# Minibinder interactions with Malassezia nuclear movement protein nudC

Target sequence: MTLDADEYSKLSLDEQNEYDTKQRKQEHAEQAALPYRWSQKLDHVEVNVPVPSGTRARQVQVTFKSKALSVKVNETVFVEGALPKPVKVDECTWTIDGDILSVHLEKANQNEWWPHVVTHHPKIDTSKIAPEDSKLSDLDGETRAMVEKMMMENRQKVCSS

Starting binder: PSEKEMILMKIERVYRQFMRALNEFLRKLRSGELKSEEQIQKYKRGLKKLFEQNRRLMKELNQ

Predicted structure:
Amino acid sequence: MTLDADEYSKLSLDEQNEYDTKQRKQEHAEQAALPYRWSQKLDHVEVNVPVPSGTRARQVQVTFKSKALSVKVNETVFVEGALPKPVKVDECTWTIDGDILSVHLEKANQNEWWPHVVTHHPKIDTSKIAPEDSKLSDLDGETRAMVEKMMMENRQKVCSS
Amino acid sequence: PSEKEMILMKIERVYRQFMRALNEFLRKLRSGELKSEEQIQKYKRGLKKLFEQNRRLMKELNQ
């Protein structure tokens, strides 16, 4: 069961925590079932596609269009579909290293998050992604300092373990 | 999971909730939906509560 933002905001803190846990598990399962892993920054999307060991560059066919992506290895389609937002085709590229084919998609609009790589694949919840520092200019100084400390401490918790 | 791992999981949840609230606040500031200083202060208080919860959990982590 998926709540919209208004329904979510009406939940108690405990109810929000329980809902978030269930949604995280569902999202994780859906993303784990994809034939690739992906991540993003505000300016680009990185797609990592497992390919057969020993795959060489000449066997790889990647086509970039403004709103479409096609990734094939030896005529087998690994990823193909419409992109949710346009990319700068001339700045998109791919590389292969071992058994991972890495695809770089340069976003045309570098001020928004993508919910998925291709429109027929499951979405992630982008509302929890930390905003880029440039978007913090709308905040007063006290609030901005608090946000920056939260972001810094989150980064550092990995180093403290 | 260990006690340290449980505390880290709680910190992660608080961080995600903080970012959700922050993104909503930023969106509403940009759209002009916040009509009064009272509404702005409500968002700031909510963020502060999550910030203080994070600080308490960080102290627990370091015990």

All structures and binding effects described here were computed, and none has been tested experimentally.

## Contacts around the target's Arg24

The first design, combining E12P and N54Y, lost predicted affinity relative to the starting binder. On helix 2, binder Tyr54 still lay against target Met150 but hydrogen-bonded to Asn154 instead of Glu153. Binder Glu12 had only grazed the target, so any cost of proline may have come from disturbing helix 1. Both mutations were dropped.

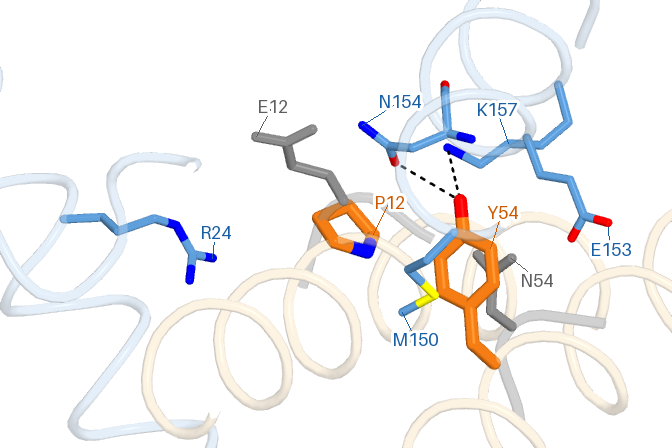
E12P and N54Y near target Arg24, Met150, Glu153 and Asn154, with old side chains gray, new ones orange and target residues blue. Dashes in these pictures mark polar contacts in a single prediction; a bond that most other predictions lack is treated as absent in the text.

Once E12R and R16E were made, the modeled interaction strengthened. Binder Arg16 had faced the target's positively charged Arg24 and Lys128, whereas Glu16 formed salt bridges with both. Turning repulsion into attraction probably outweighed placing binder Arg12 against target Arg24. This became the best design so far.

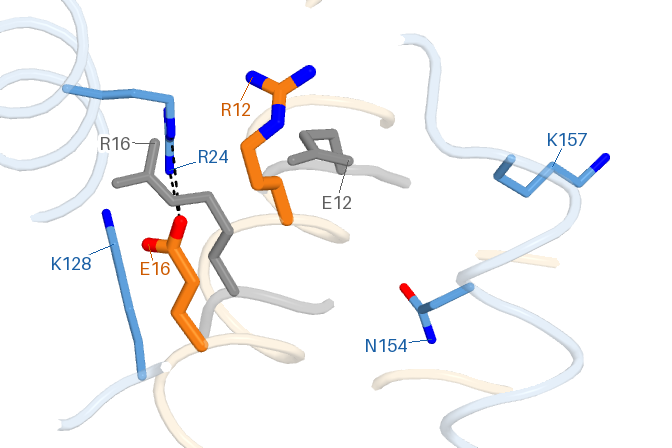
R16E and E12R with target Arg24, Lys128 and Lys157.

R12W with R55Q appeared inconsequential for predicted binding and was not kept. Binder Trp12 traded the like-charge contact with target Arg24 for packing against Val158. Binder Gln55 escaped repulsion from target Lys149 but gave up a salt bridge to Glu153, so gains and losses may have canceled.

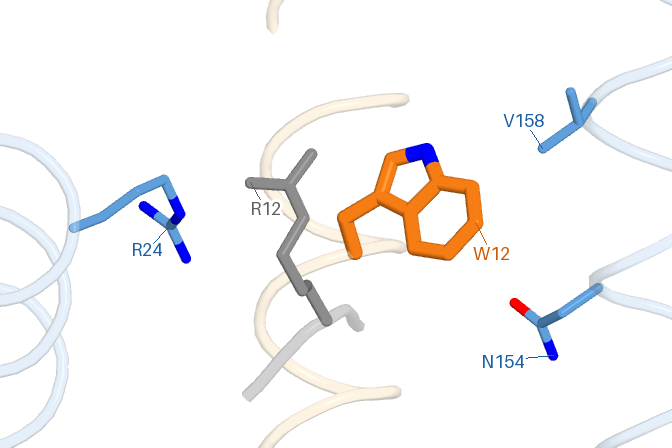
R12W with target Arg24, Asn154 and Val158.

## Helix 2 and the middle of helix 1

For R55E with K59V, predicted binding held steady, and neither mutation was retained. Reversing the charge at binder position 55 replaced repulsion from target Lys149 with repulsion from Glu153 and removed the salt bridge. Neither lysine nor valine at binder position 59 made lasting contact.

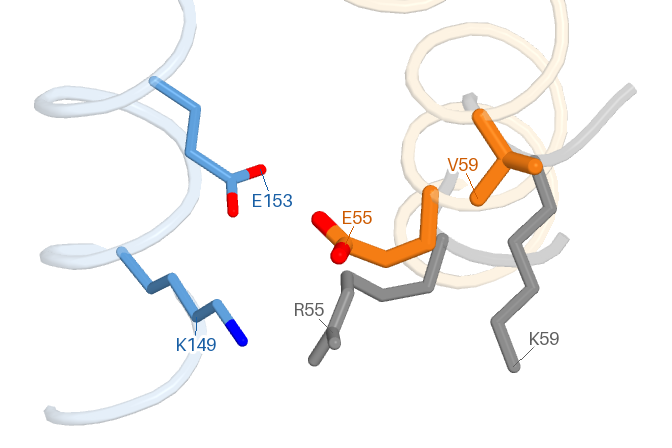
R55E and K59V with target Lys149 and Glu153.

M9A and N23E together were predicted to make the binder far less potent than the best design so far, and were discarded. Binder Asn23 had hydrogen-bonded to the target backbone at Ser127 and Ile129, while Glu23 engaged Trp113 instead. A carboxylate cannot donate hydrogen bonds as an amide does, which could explain the loss. Binder Met9 had been marginal to the interface, although the salt bridge from binder Glu16 to target Arg24 also disappeared.

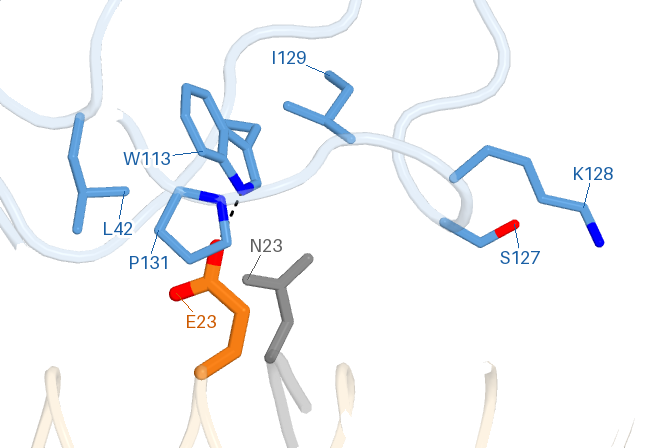
N23E with target Trp113, Ser127 and Ile129.

The design carrying L22F and L29M was predicted to bind worse and was set aside. Binder Phe22 kept leucine's contacts with target Pro131, Leu139 and Val147 and added Leu136. Binder Met29 reached target Leu139, but binder Phe25 and Leu26 lost their hold on it. The larger ring may have crowded an already well-fitted hydrophobic patch.

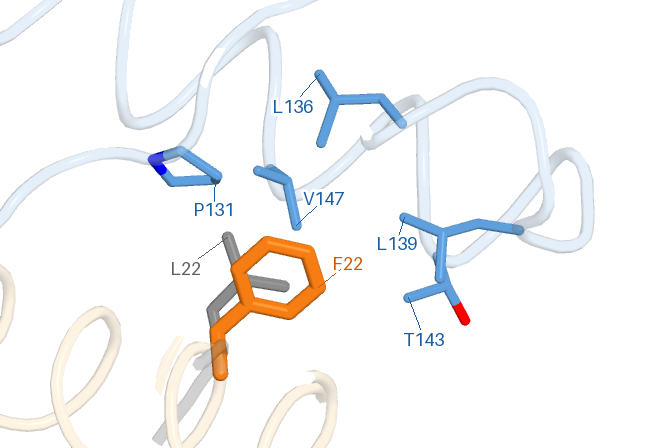
L22F with target Pro131, Leu136, Leu139 and Val147.

The F51Y and M58I design kept its predicted affinity and was not adopted. Binder Tyr51 rested on target Met146, Lys149 and Met150 just as phenylalanine had, suggesting room for a hydroxyl. Binder Ile58 retained target Glu153 but lost methionine's contacts with Asn154 and Lys157, apparently at little cost.

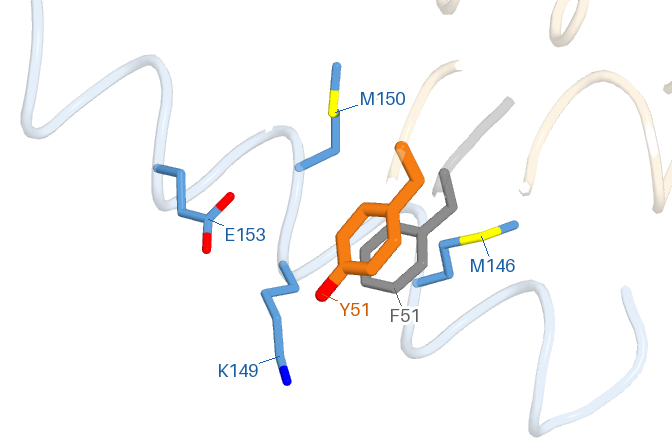
F51Y with target Met146, Lys149, Met150 and Glu153.

## The charged face of helix 1

With E16K and F51Y in place, the modeled interaction weakened, so both were dropped. Binder Lys16 lost the salt bridges to target Arg24 and Lys128 and hardly met the target. Binder Tyr51 again preserved its contacts, making the charge reversal the likelier cause.

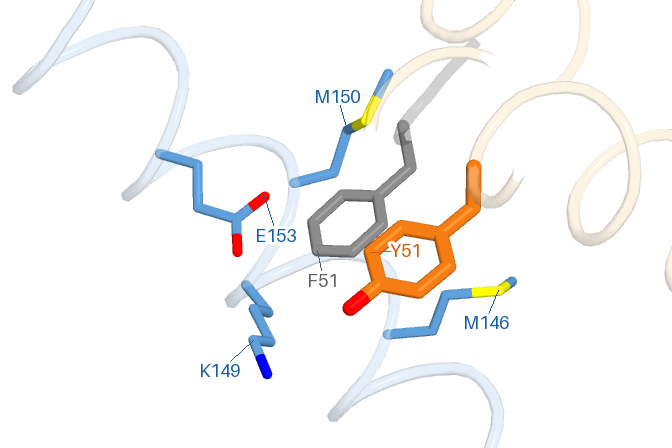
F51Y alongside target Met146, Lys149 and Met150.

R13V with R55E appeared highly beneficial to predicted binding and became the best design so far. Binder Arg13 had only brushed the target, whereas compact Val13 settled against Asp20 and Thr21, and binder Gln17 gained a hydrogen bond to target Asn17. Binder Glu55 now paired with target Lys149, though it remained near Glu153. Since R55E had made little difference alongside K59V, valine was the more plausible contributor, perhaps by letting the helices fit more closely.

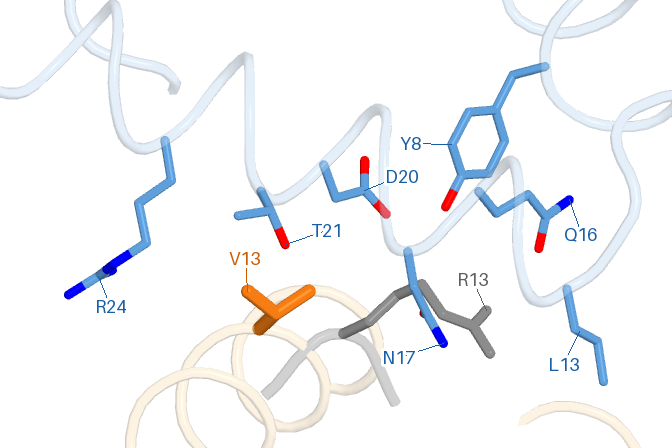
R13V with target Asn17, Asp20, Thr21 and Arg24.

For R12D with E55K, predicted binding improved, and both mutations entered the best design so far. Binder Asp12 replaced a like-charge contact with salt bridges to target Arg24 and Lys157. Binder Lys55 made no lasting contact, which pointed toward the aspartate. Charge alone did not explain its fit, since the original Glu12 had scarcely reached those residues.

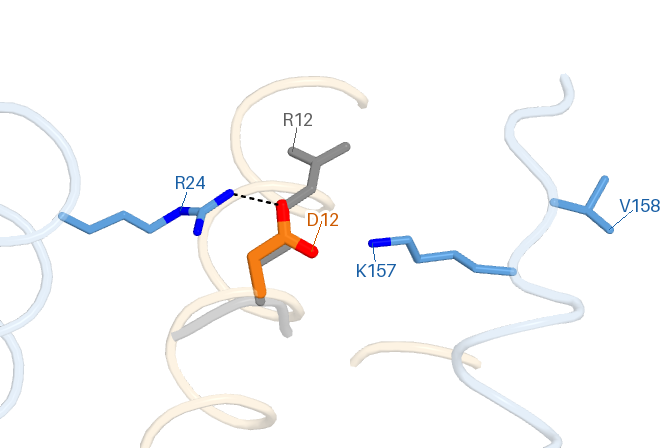
R12D with target Arg24, Lys157 and Val158.

E16P and N62L were expected to leave the binder much less potent and were not kept. Binder Pro16 still touched target Lys128 but formed no salt bridges, and binder Asp12 also lost target Arg24. Proline probably strained the helix as well as removing the charge. Binder position 62 had no stable contact before or after.

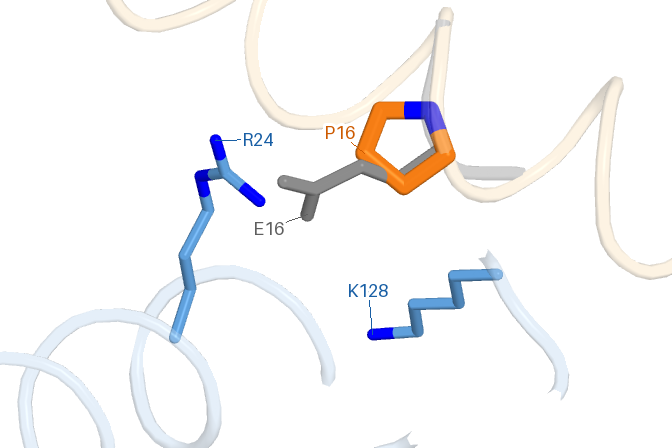
E16P with target Arg24 and Lys128.

The E16N and R20K design bound far worse in the prediction and was discarded. Neutral binder Asn16 lay against target Lys128 without either of glutamate's salt bridges. Binder Lys20 kept arginine's bridge to target Asp125 but lost the one to Asp20. Either mutation could have contributed.

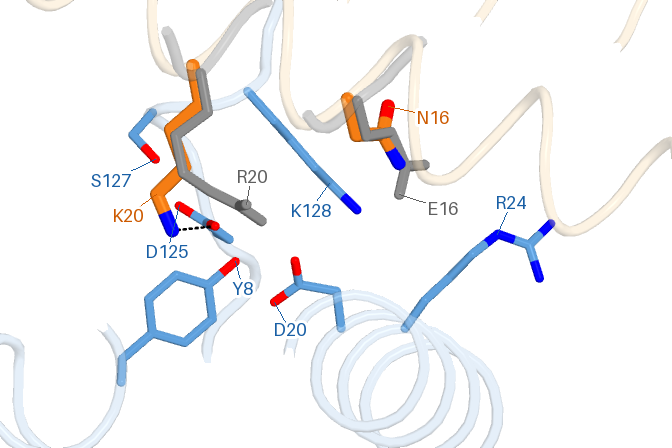
R20K and E16N with target Asp20, Arg24, Asp125 and Lys128.

The design with E16Q and N23W lost much of its predicted affinity and was also dropped. Binder Gln16, similar to glutamate in size but uncharged, fell almost out of contact. Binder Trp23 spread across target Leu42, Trp113 and the loop around Pro131, keeping the backbone hydrogen bond to Ile129 but losing that to Ser127. The added surface apparently could not replace the missing polar interactions.

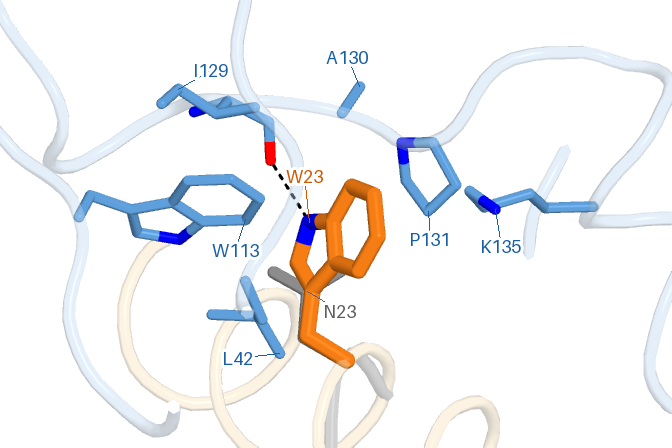
N23W with target Leu42, Trp113, Ile129 and Pro131, with the old binder laid onto the new pose.

## The target's methionine patch and the periphery

After M9L and M19F, the modeled interaction stayed at the level of the best design so far, and neither was kept. Binder Phe19 retained target Ala130 and Met151 while exchanging Lys128 for Met150 and Asn154. Binder Leu9 touched target Thr21 instead of Lys25. Elsewhere, binder Tyr15 gained contacts while Arg20 and Leu22 lost some, suggesting a roughly even trade.

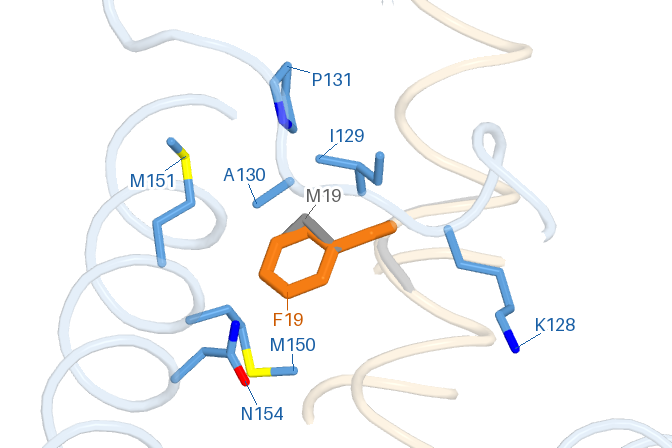
M19F with target Lys128, Ala130, Met150, Met151 and Asn154.

K48I with K49P appeared neutral for predicted binding and was not carried forward. Binder Ile48 largely withdrew from target Met146, but binder Leu47 picked up that contact, possibly compensating. Binder Pro49 lost only a faint contact with target Leu13, and the contacts did not explain why helix 2 tolerated a proline.

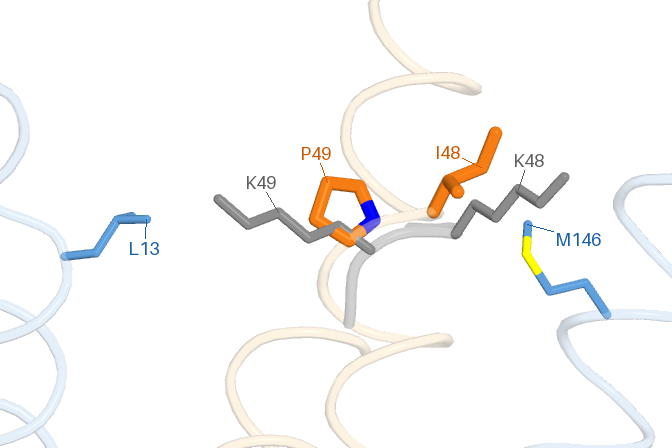
K48I and K49P with target Leu13 and Met146.

For Y15F with K49R, predicted binding was essentially unchanged, and neither was adopted. Binder Phe15 sat on target Met150 and Asn154 as tyrosine had, suggesting that the hydroxyl was dispensable. Binder Arg49 made firmer contact with target Leu13 without evident benefit.

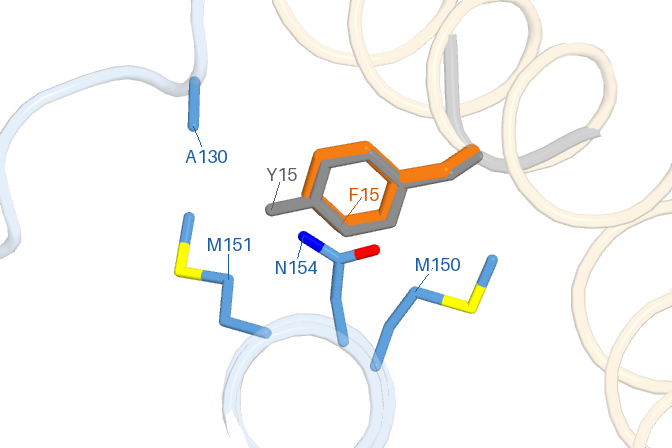
Y15F with target Ala130, Met150, Met151 and Asn154.

K4T and M9L were expected to leave the binder about equally potent and were not retained. Binder position 4 stayed clear of the target with either residue, and binder Leu9 again exchanged target Lys25 for Thr21.

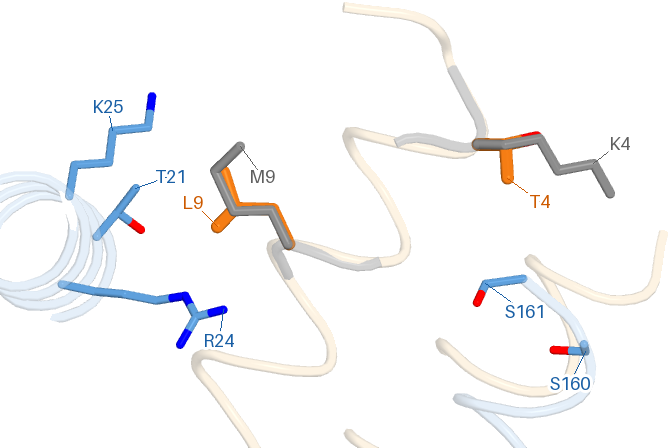
M9L and K4T with target Thr21, Arg24 and Lys25.

## The interface as a whole

The best design overall carried E12D, R13V, R16E and R55K relative to the starting binder. It was predicted to bind far better, with a confidently modeled interface.

Final binder: PSEKEMILMKIDVVYEQFMRALNEFLRKLRSGELKSEEQIQKYKRGLKKLFEQNKRLMKELNQ

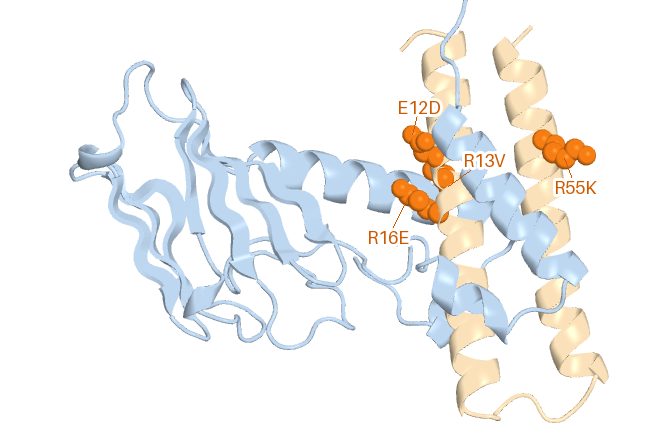
The final complex, with the target pale blue, the binder pale orange and side chains that differ from the start as orange spheres.

The predictions favored acidic side chains facing the target's Arg24, Lys128 and Lys157, specifically binder Asp12 and Glu16. Every design that replaced Glu16 fared worse, although each also carried another mutation. Beside these acids, they favored compact Val13 against target Thr21, Arg20 bridging target Asp20 and Asp125, and Asn23 hydrogen-bonding to the target loop's backbone.

The modeled hydrophobic center rested on binder Tyr15, Phe18, Met19 and Phe51 around target Met146, Val147, Met150 and Met151, with binder Leu22, Phe25 and Leu26 covering target Leu139. Alternative aromatics were tolerated at binder positions 15, 19 and 51, while the mutations tried at 4, 48, 49, 58 and 59 showed no clear benefit, and position 55 needed no lasting contact. The predictions argued against neutral or positive residues at 16, proline on the binding face of helix 1, glutamate or tryptophan at 23, and extra bulk around Leu22.